Target, sporulation protein YqfC from Eubacteriales: MAIKAARAVELPIDFVAGMVHLDFSGNREVVVEGCRGVLEYDENIVCIDTGKMKVRFLGRDLAIRNYIDKSITVSGFINSVEFLT

Starting binder, a nanobody (VHH): EVQLVESGGGLVQPGGSLRLSCAASGVTFSNYLMGWFRQAPGKGREFVATHDIAKGKDRTNYADSVKGRFTISRDNAGNSVYLQMNSLRAEDTAVYYCLFMPIGPPGDEDEYDYWGQGTQVTVSS

The predicted pose of the binder on its target:
Amino acid sequence: MAIKAARAVELPIDFVAGMVHLDFSGNREVVVEGCRGVLEYDENIVCIDTGKMKVRFLGRDLAIRNYIDKSITVSGFINSVEFLT
Amino acid sequence: EVQLVESGGGLVQPGGSLRLSCAASGVTFSNYLMGWFRQAPGKGREFVATHDIAKGKDRTNYADSVKGRFTISRDNAGNSVYLQMNSLRAEDTAVYYCLFMPIGPPGDEDEYDYWGQGTQVTVSS
Repeated sequence: MAIKAARAVELPIDFVAGMVHLDFSGNREVVVEGCRGVLEYDENIVCIDTGKMKVRFLGRDLAIRNYIDKSITVSGFINSVEFLT
Repeated sequence: EVQLVESGGGLVQPGGSLRLSCAASGVTFSNYLMGWFRQAPGKGREFVATHDIAKGKDRTNYADSVKGRFTISRDNAGNSVYLQMNSLRAEDTAVYYCLFMPIGPPGDEDEYDYWGQGTQVTVSS
């Protein structure tokens, strides 16, 4: 969603779509709320099940931190994020 | 069902060492990680260390605050991990919890993570 297109109008609330909430600190860290489990995990891939969708992070040096209360933190160098249904 | 038995906590002086153990039983997963989190009084539970426990995997990860002082390891045959804690400091005082986290599609009745009951580590002179 283009930022210039959103300035005159509030971005739709459903941009976060469904049950997942992602909070990025640049491309070095993301906090995922609504984690139901981890489907894939190594230094290049972290795929998280959030219920209605899966969120796959691709990159390098990926690691999981702060795994409490269905909140999971992924650290490393994040190159891409995929949303899979 | 996965069950975790933790041991090795205790009282130790600053600069001392302790070795924590966590044994998992009832494991039906072929791909998982195990690790340690800790909770100091009045604080949230925080990451300490993890070890990937899949065939051919040997990756470990550490919180910055414990790098160089703590070492996570696994036994060769079992579903056990150990945390060797050296050069202990007062700020390491906490309840240490073992985590078992399966990797891959869960069954309908499977849990997404399993936690031990915790073992107290107290660093005090």

The site lay mostly on strands, around target residues C35 to I45 and L62 to K70. The binder's CDR1 and CDR2 gathered around target Y41, its CDR3 reached target R36, V38 and Y67, and its framework met target R65, N66 and I68. All structures and outcomes here were computed, not measured, and may not reflect real binding. Every edit was to the binder, and numbering is sequential along each chain, not by an antibody scheme.

The first mutant carried E111P, at a CDR3 glutamate with no lasting target contact. It was predicted to bind about as well as the starting design, which remained the running best. The proline made no lasting contact either, suggesting that the interface had little use for this side chain.

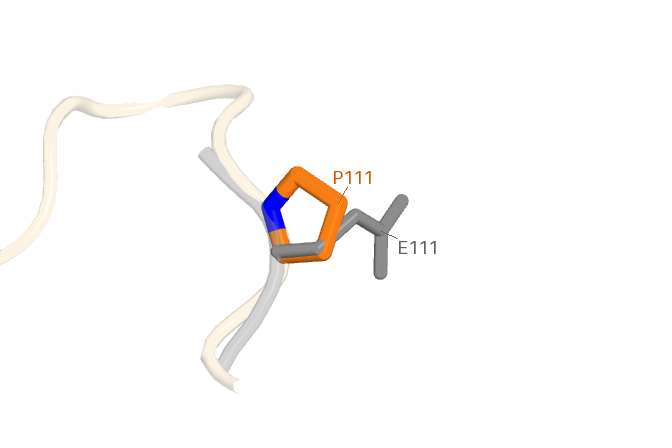
Close-up of E111P, with the old side chain gray and the new one orange; target residues, blue in close-ups, are too distant to appear. Each close-up shows one of several predicted models, with close polar atoms joined by dashes; the text counts only contacts that most of the models share.

R59T and D113S came next. In CDR2, R59 had hydrogen-bonded to target Y41 and the L62 backbone while lying against Y41, D42 and E43; in CDR3, D113 had rested on target Y67. Predicted binding after these edits was greatly reduced. The mutant could not be placed reliably on the target. Threonine probably lacked arginine's reach, though either edit could have been responsible.

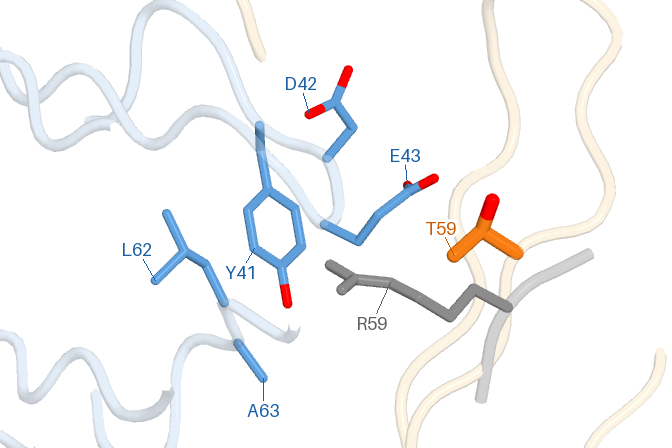
R59T beside target Y41, E43 and L62.

K57A, R59Q, L99E and G104A were combined. Besides R59, these replaced a lysine bonded to the target Y41 backbone, a leucine against target Y67, and a glycine sharing a backbone hydrogen bond with target V38. Afterwards, the binder was expected to hold on far more loosely than the running best. No dependable pose emerged; putting a charge against an aromatic ring was one of several possible costs.

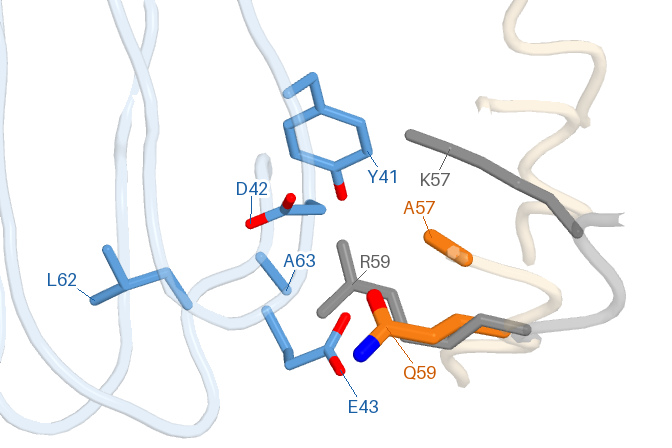
R59Q and K57A, laid onto the earlier pose, near target Y41, D42 and E43.

Another mutant joined F29Y in CDR1 with P106V, D110E and Y112F in CDR3. F29 and D110 had made no regular contact, P106 had grazed target L39, and Y112 had lain against target R36 and G37, hydrogen-bonding to R36. The mutant was a better predicted binder and became the running best, with all four edits carried forward. F112 lost the hydrogen bond but added target C35, Y67 and K70, while binder D113 gained a salt bridge to K70. The other three new residues made no lasting contact. Removing the hydroxyl may have let the ring settle more snugly, but no edit was isolated.

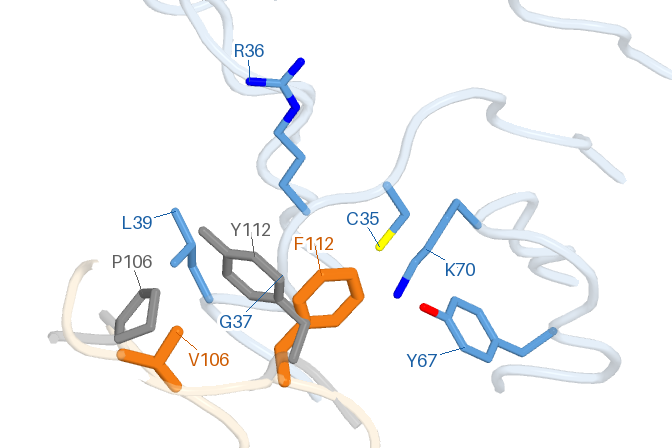
Y112F and P106V with target R36, L39, Y67 and K70.

L33I, R59T, G104K and D113S followed. L33 in CDR1 had touched target Y41, R59 and G104 had bonded to the target backbone, and D113 had bonded to target Y67 and K70. Computed binding fell sharply. With no trustworthy pose, the loss could not be traced to any one contact.

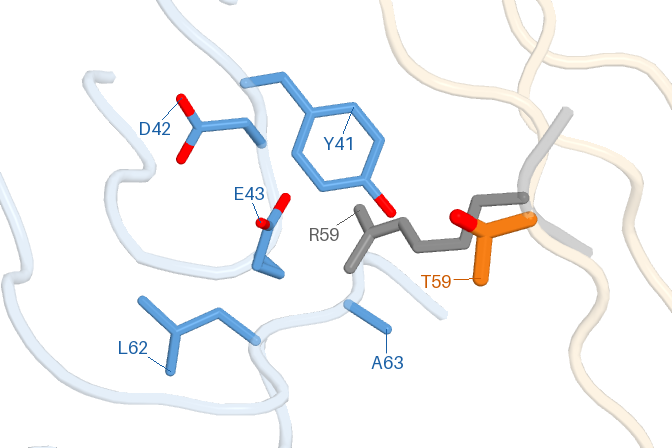
R59T with target Y41, D42 and L62.

R59D and D113S replaced the arginine spanning target Y41, E43 and L62 and the aspartate paired with target K70. The modelled grip was far looser than that of the running best. D59 made no lasting contact, S113 only brushed target Y67, and binder I103 left target V38. An aspartate probably sat poorly near acidic target D42 and E43, and serine could not form a salt bridge.

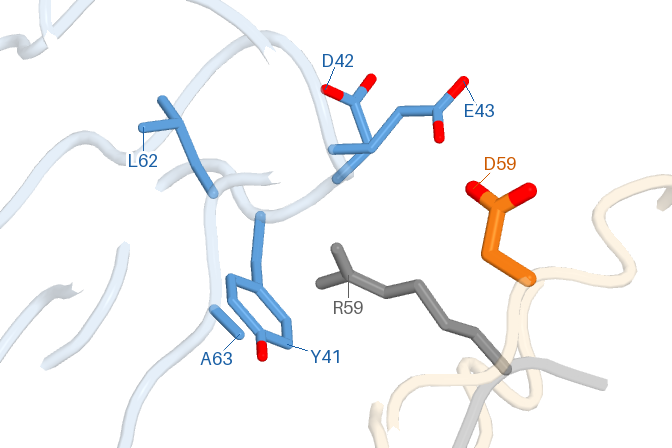
R59D near target D42, E43 and L62.

G104K and D113E changed the glycine bonded to target V38 and the aspartate bonded to target Y67 and K70. This mutant was predicted to be a far worse binder. K104 kept the backbone bond and binder V106 reached target L39, but E113 merely leaned on Y67, without either polar link. Glutamate's extra carbon may have misplaced the charge, though the lysine could also have hurt.

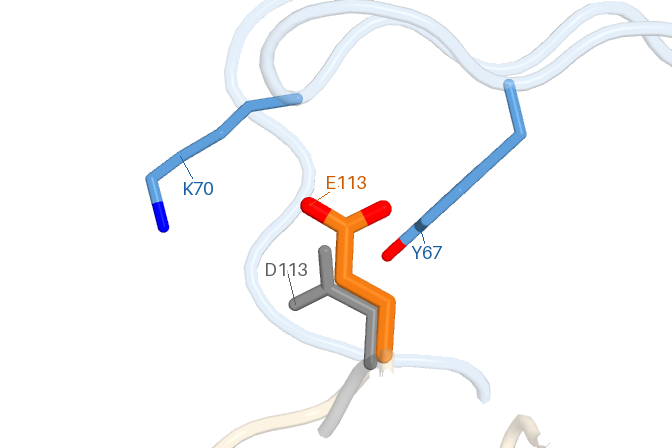
D113E beside target Y67 and K70.

G104M and F112D altered the same glycine and the ring lying across target C35, R36, G37, Y67 and K70. Predicted binding dropped steeply. M104 retained the backbone bond, but D112 lost the ring's contacts and binder D113 lost its salt bridge. A small, charged side chain was probably a poor substitute for a broad nonpolar face.

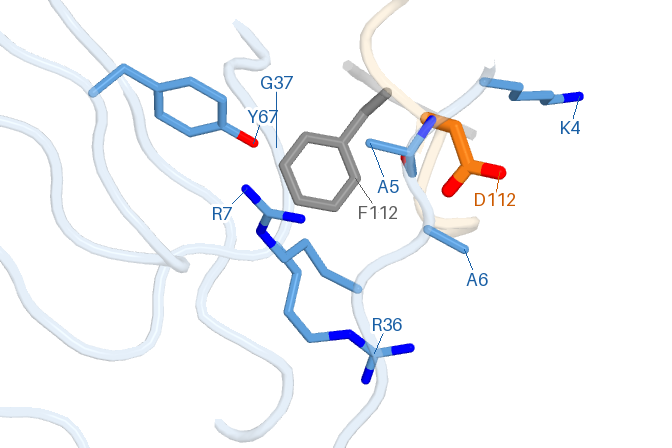
F112D with target R36, G37 and Y67.

R59A alone trimmed the side chain that had reached target Y41, E43 and the L62 backbone. The binder was then expected to hold on far more loosely. Alanine made no regular contact, and binder N61 slipped off target A63. This single edit pointed to a need for arginine's length and hydrogen-bonding tip.

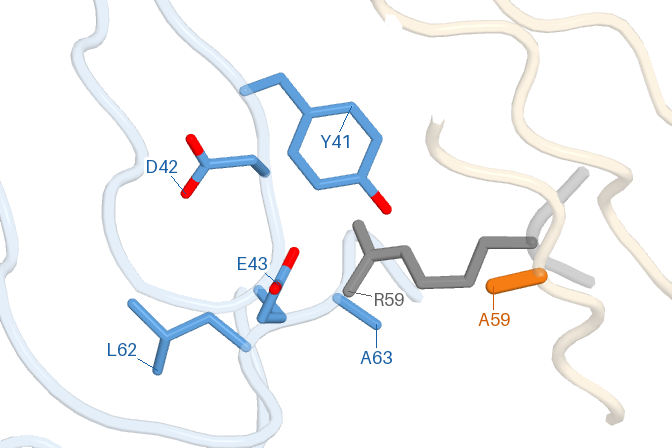
R59A near target Y41, L62 and A63.

D52V changed a CDR2 residue against target Y41, while F112W enlarged the ring that reached from target C35 to Y67 and K70. The mutant was a worse predicted binder than the running best. V52 still touched Y41, and W112 bonded to the target R36 backbone but gave up C35, Y67 and K70. Binder R59, N61 and I103 each lost a contact too. The larger ring may have fitted less well, although valine's share was unknown.

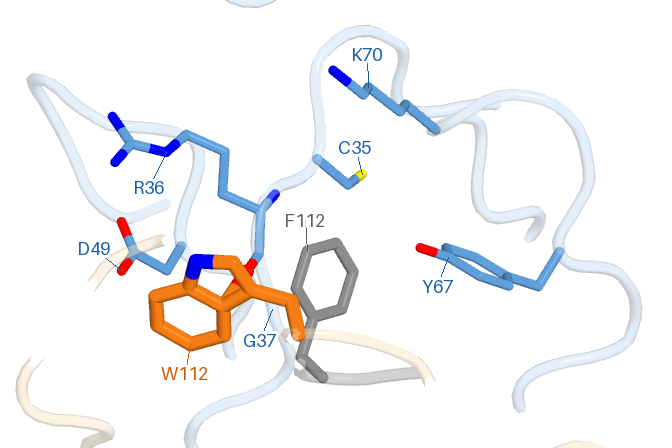
F112W among target C35, R36, Y67 and K70.

R59V put a branched, nonpolar residue in place of the arginine bonded to target Y41 and L62. Modelled binding was much reduced. Like alanine, valine made no lasting contact, so a little hydrophobic bulk apparently could not replace a long hydrogen-bond donor.

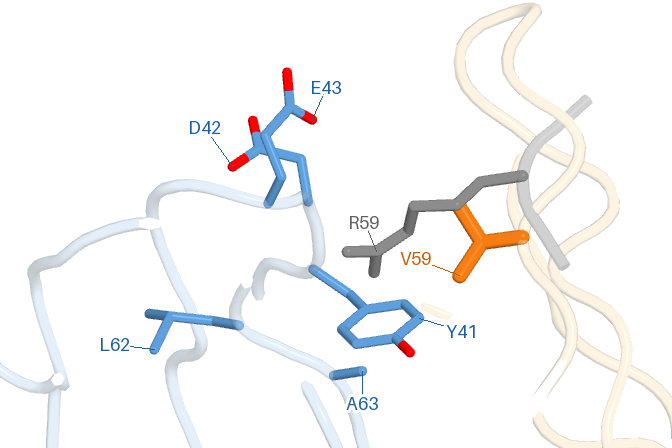
R59V beside target Y41, E43 and L62.

F112W and D113F changed two neighbours that had both contacted target Y67 and K70. Afterwards, the predicted hold was looser. W112 lay on target C35, R36 and G37 only, and F113 met Y67 without the hydrogen bond or the K70 salt bridge. More aromatic surface seemingly did not repay those losses.

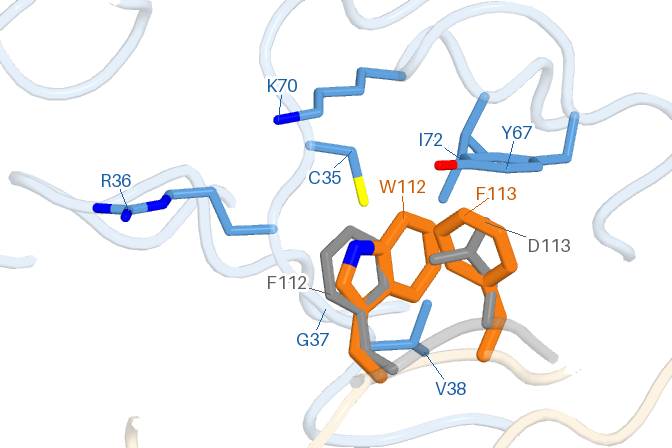
F112W and D113F with target R36, Y67 and K70.

G104T alone added a side chain where the binder's backbone bonded to target V38. This mutant was computed to be a worse binder. The backbone bond survived, but binder D113 lost its salt bridge to target K70. Glycine may have allowed a CDR3 shape that a residue with a side chain adopted less readily.

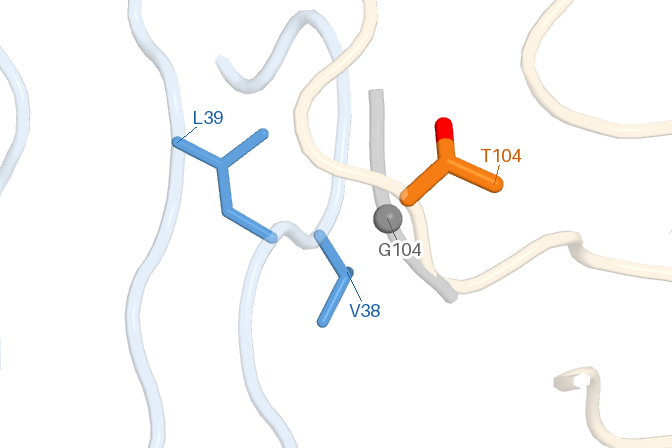
G104T next to target V38 and L39.

D52F and G104P replaced the aspartate against target Y41 and the glycine bonded to target V38. Predicted binding was greatly weakened. F52 still met Y41, but binder R59 lost its hydrogen bond there. P104 touched target L39 and lost the V38 bond, plausibly because proline has a constrained backbone and no amide hydrogen. The two effects could not be separated.

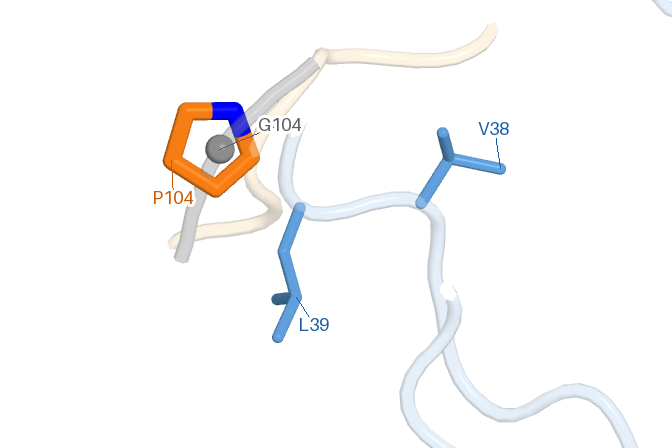
G104P with target V38 and L39.

D108P changed a CDR3 aspartate that had no regular target contact. After this edit, the binder was expected to hold on more tightly, and the mutant became the running best. P108 made no regular contact either, so contacts did not explain the gain. Proline may have steadied the loop in a useful shape.

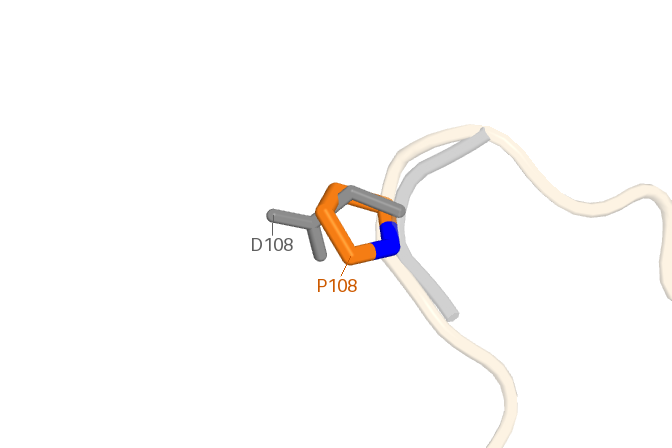
D108P, with no target residue near enough to draw.

R59G removed the side chain bonded to target Y41 and L62, and F112Y restored the hydroxyl on the ring touching target C35 to G37, Y67 and K70. The mutant was a far worse predicted binder. G59 lost contact and Y112 kept only target R36 and G37, although binder K55 reached target D42. Judging by R59A, losing the arginine could have been enough.

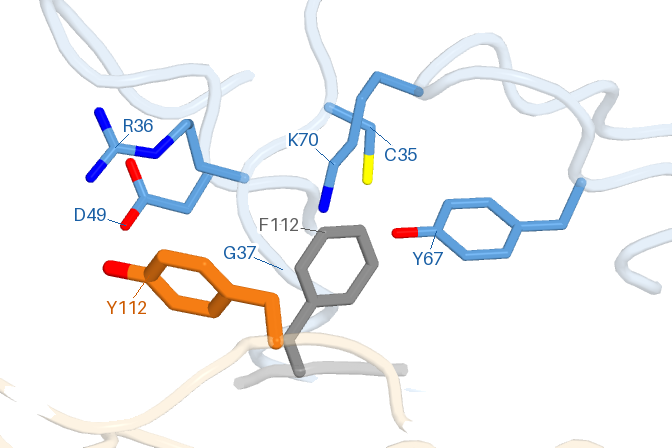
F112Y among target R36, G37, Y67 and K70.

K57R and R59L changed a lysine that by then only skimmed target D42 and the arginine bonded to target Y41 and L62. Computed binding declined steeply. R57 bonded to the target Y41 backbone, and L59 lay against Y41 and D42 without reaching E43 or L62. Neither nonpolar contact nor a nearby arginine appeared to replace R59.

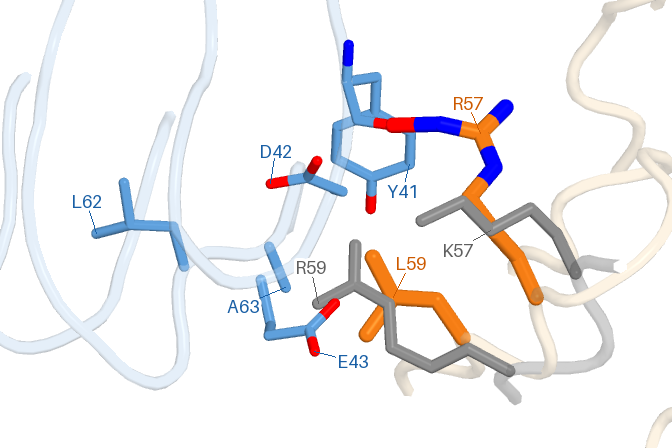
R59L and K57R near target Y41, D42 and L62.

D52S and P102V altered the aspartate against target Y41 and a CDR3 proline grazing target V38. The predicted hold was tighter, and both edits entered the running best. The new residues kept those contacts, while binder K55 gained a salt bridge to target D42, and binder R45 and L99 met target I68 and Y67, respectively. Binder R59 left Y41 and D42 but kept E43 and the L62 bond. Removing a negative charge near an acidic stretch may have helped, though neither edit was tested alone.

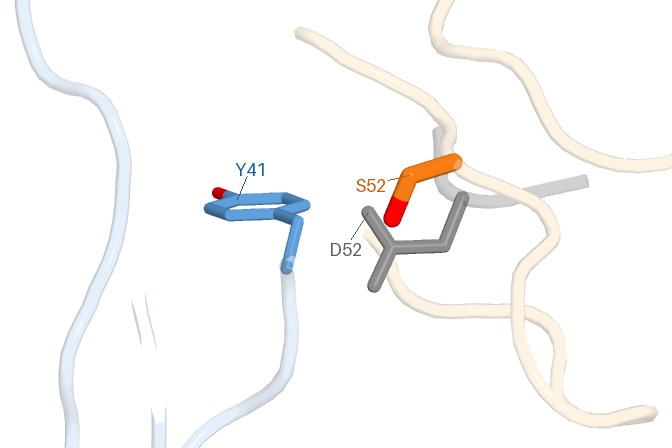
D52S beside target Y41.

G104S and D113S put serines in place of the glycine bonded to target V38 and the aspartate bonded to target Y67 and K70. The mutant was predicted to bind worse than the running best. Both hydrogen bonds persisted, and binder N61 and P105 gained contacts with target A63 and L39, but the salt bridge disappeared. The missing charge, reduced backbone freedom or both could have been the cause.

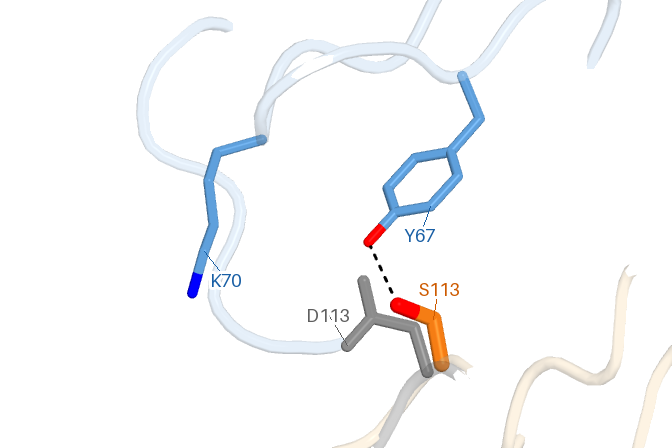
D113S with target Y67 and K70.

The best design overall carried F29Y, D52S, P102V, P106V, D108P, D110E and Y112F. It was predicted to bind far better than the start, with a confidently modelled interface.

Final binder: EVQLVESGGGLVQPGGSLRLSCAASGVTYSNYLMGWFRQAPGKGREFVATHSIAKGKDRTNYADSVKGRFTISRDNAGNSVYLQMNSLRAEDTAVYYCLFMVIGPVGPEEEFDYWGQGTQVTVSS

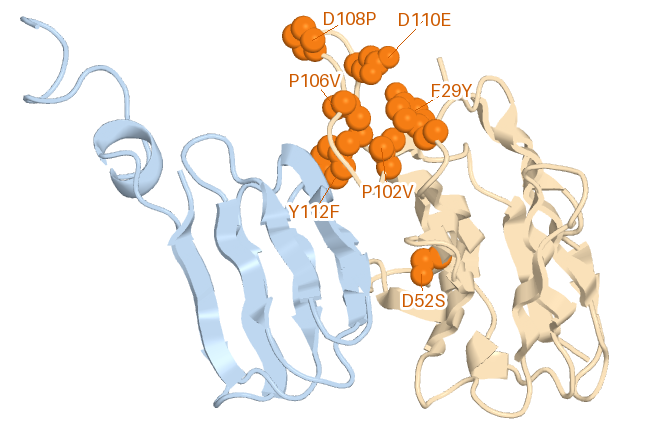
The final complex, with the target pale blue, the binder pale orange and side chains differing from the start as orange spheres.

Against this target, the predictions favored arginine at binder position 59, probably for its reach to target E43 and the L62 backbone, since its Y41 contacts were absent from the best design. In CDR3 they favored glycine at 104 against target V38 and proline at 108, away from direct contact. Evidence from combined edits also supported phenylalanine at 112 across target C35 to G37 and Y67, aspartate at 113 bonded to target Y67 and K70, and a small, neutral serine at 52 beside target Y41. Nonpolar binder residues completed the interface, with L33 and I103 on target Y41 and F37, L99, M101 and W115 on target Y67. The predictions went against every mutant that replaced R59, gave position 104 a side chain, exchanged F112 for a larger or more polar residue, or changed the length or charge of D113.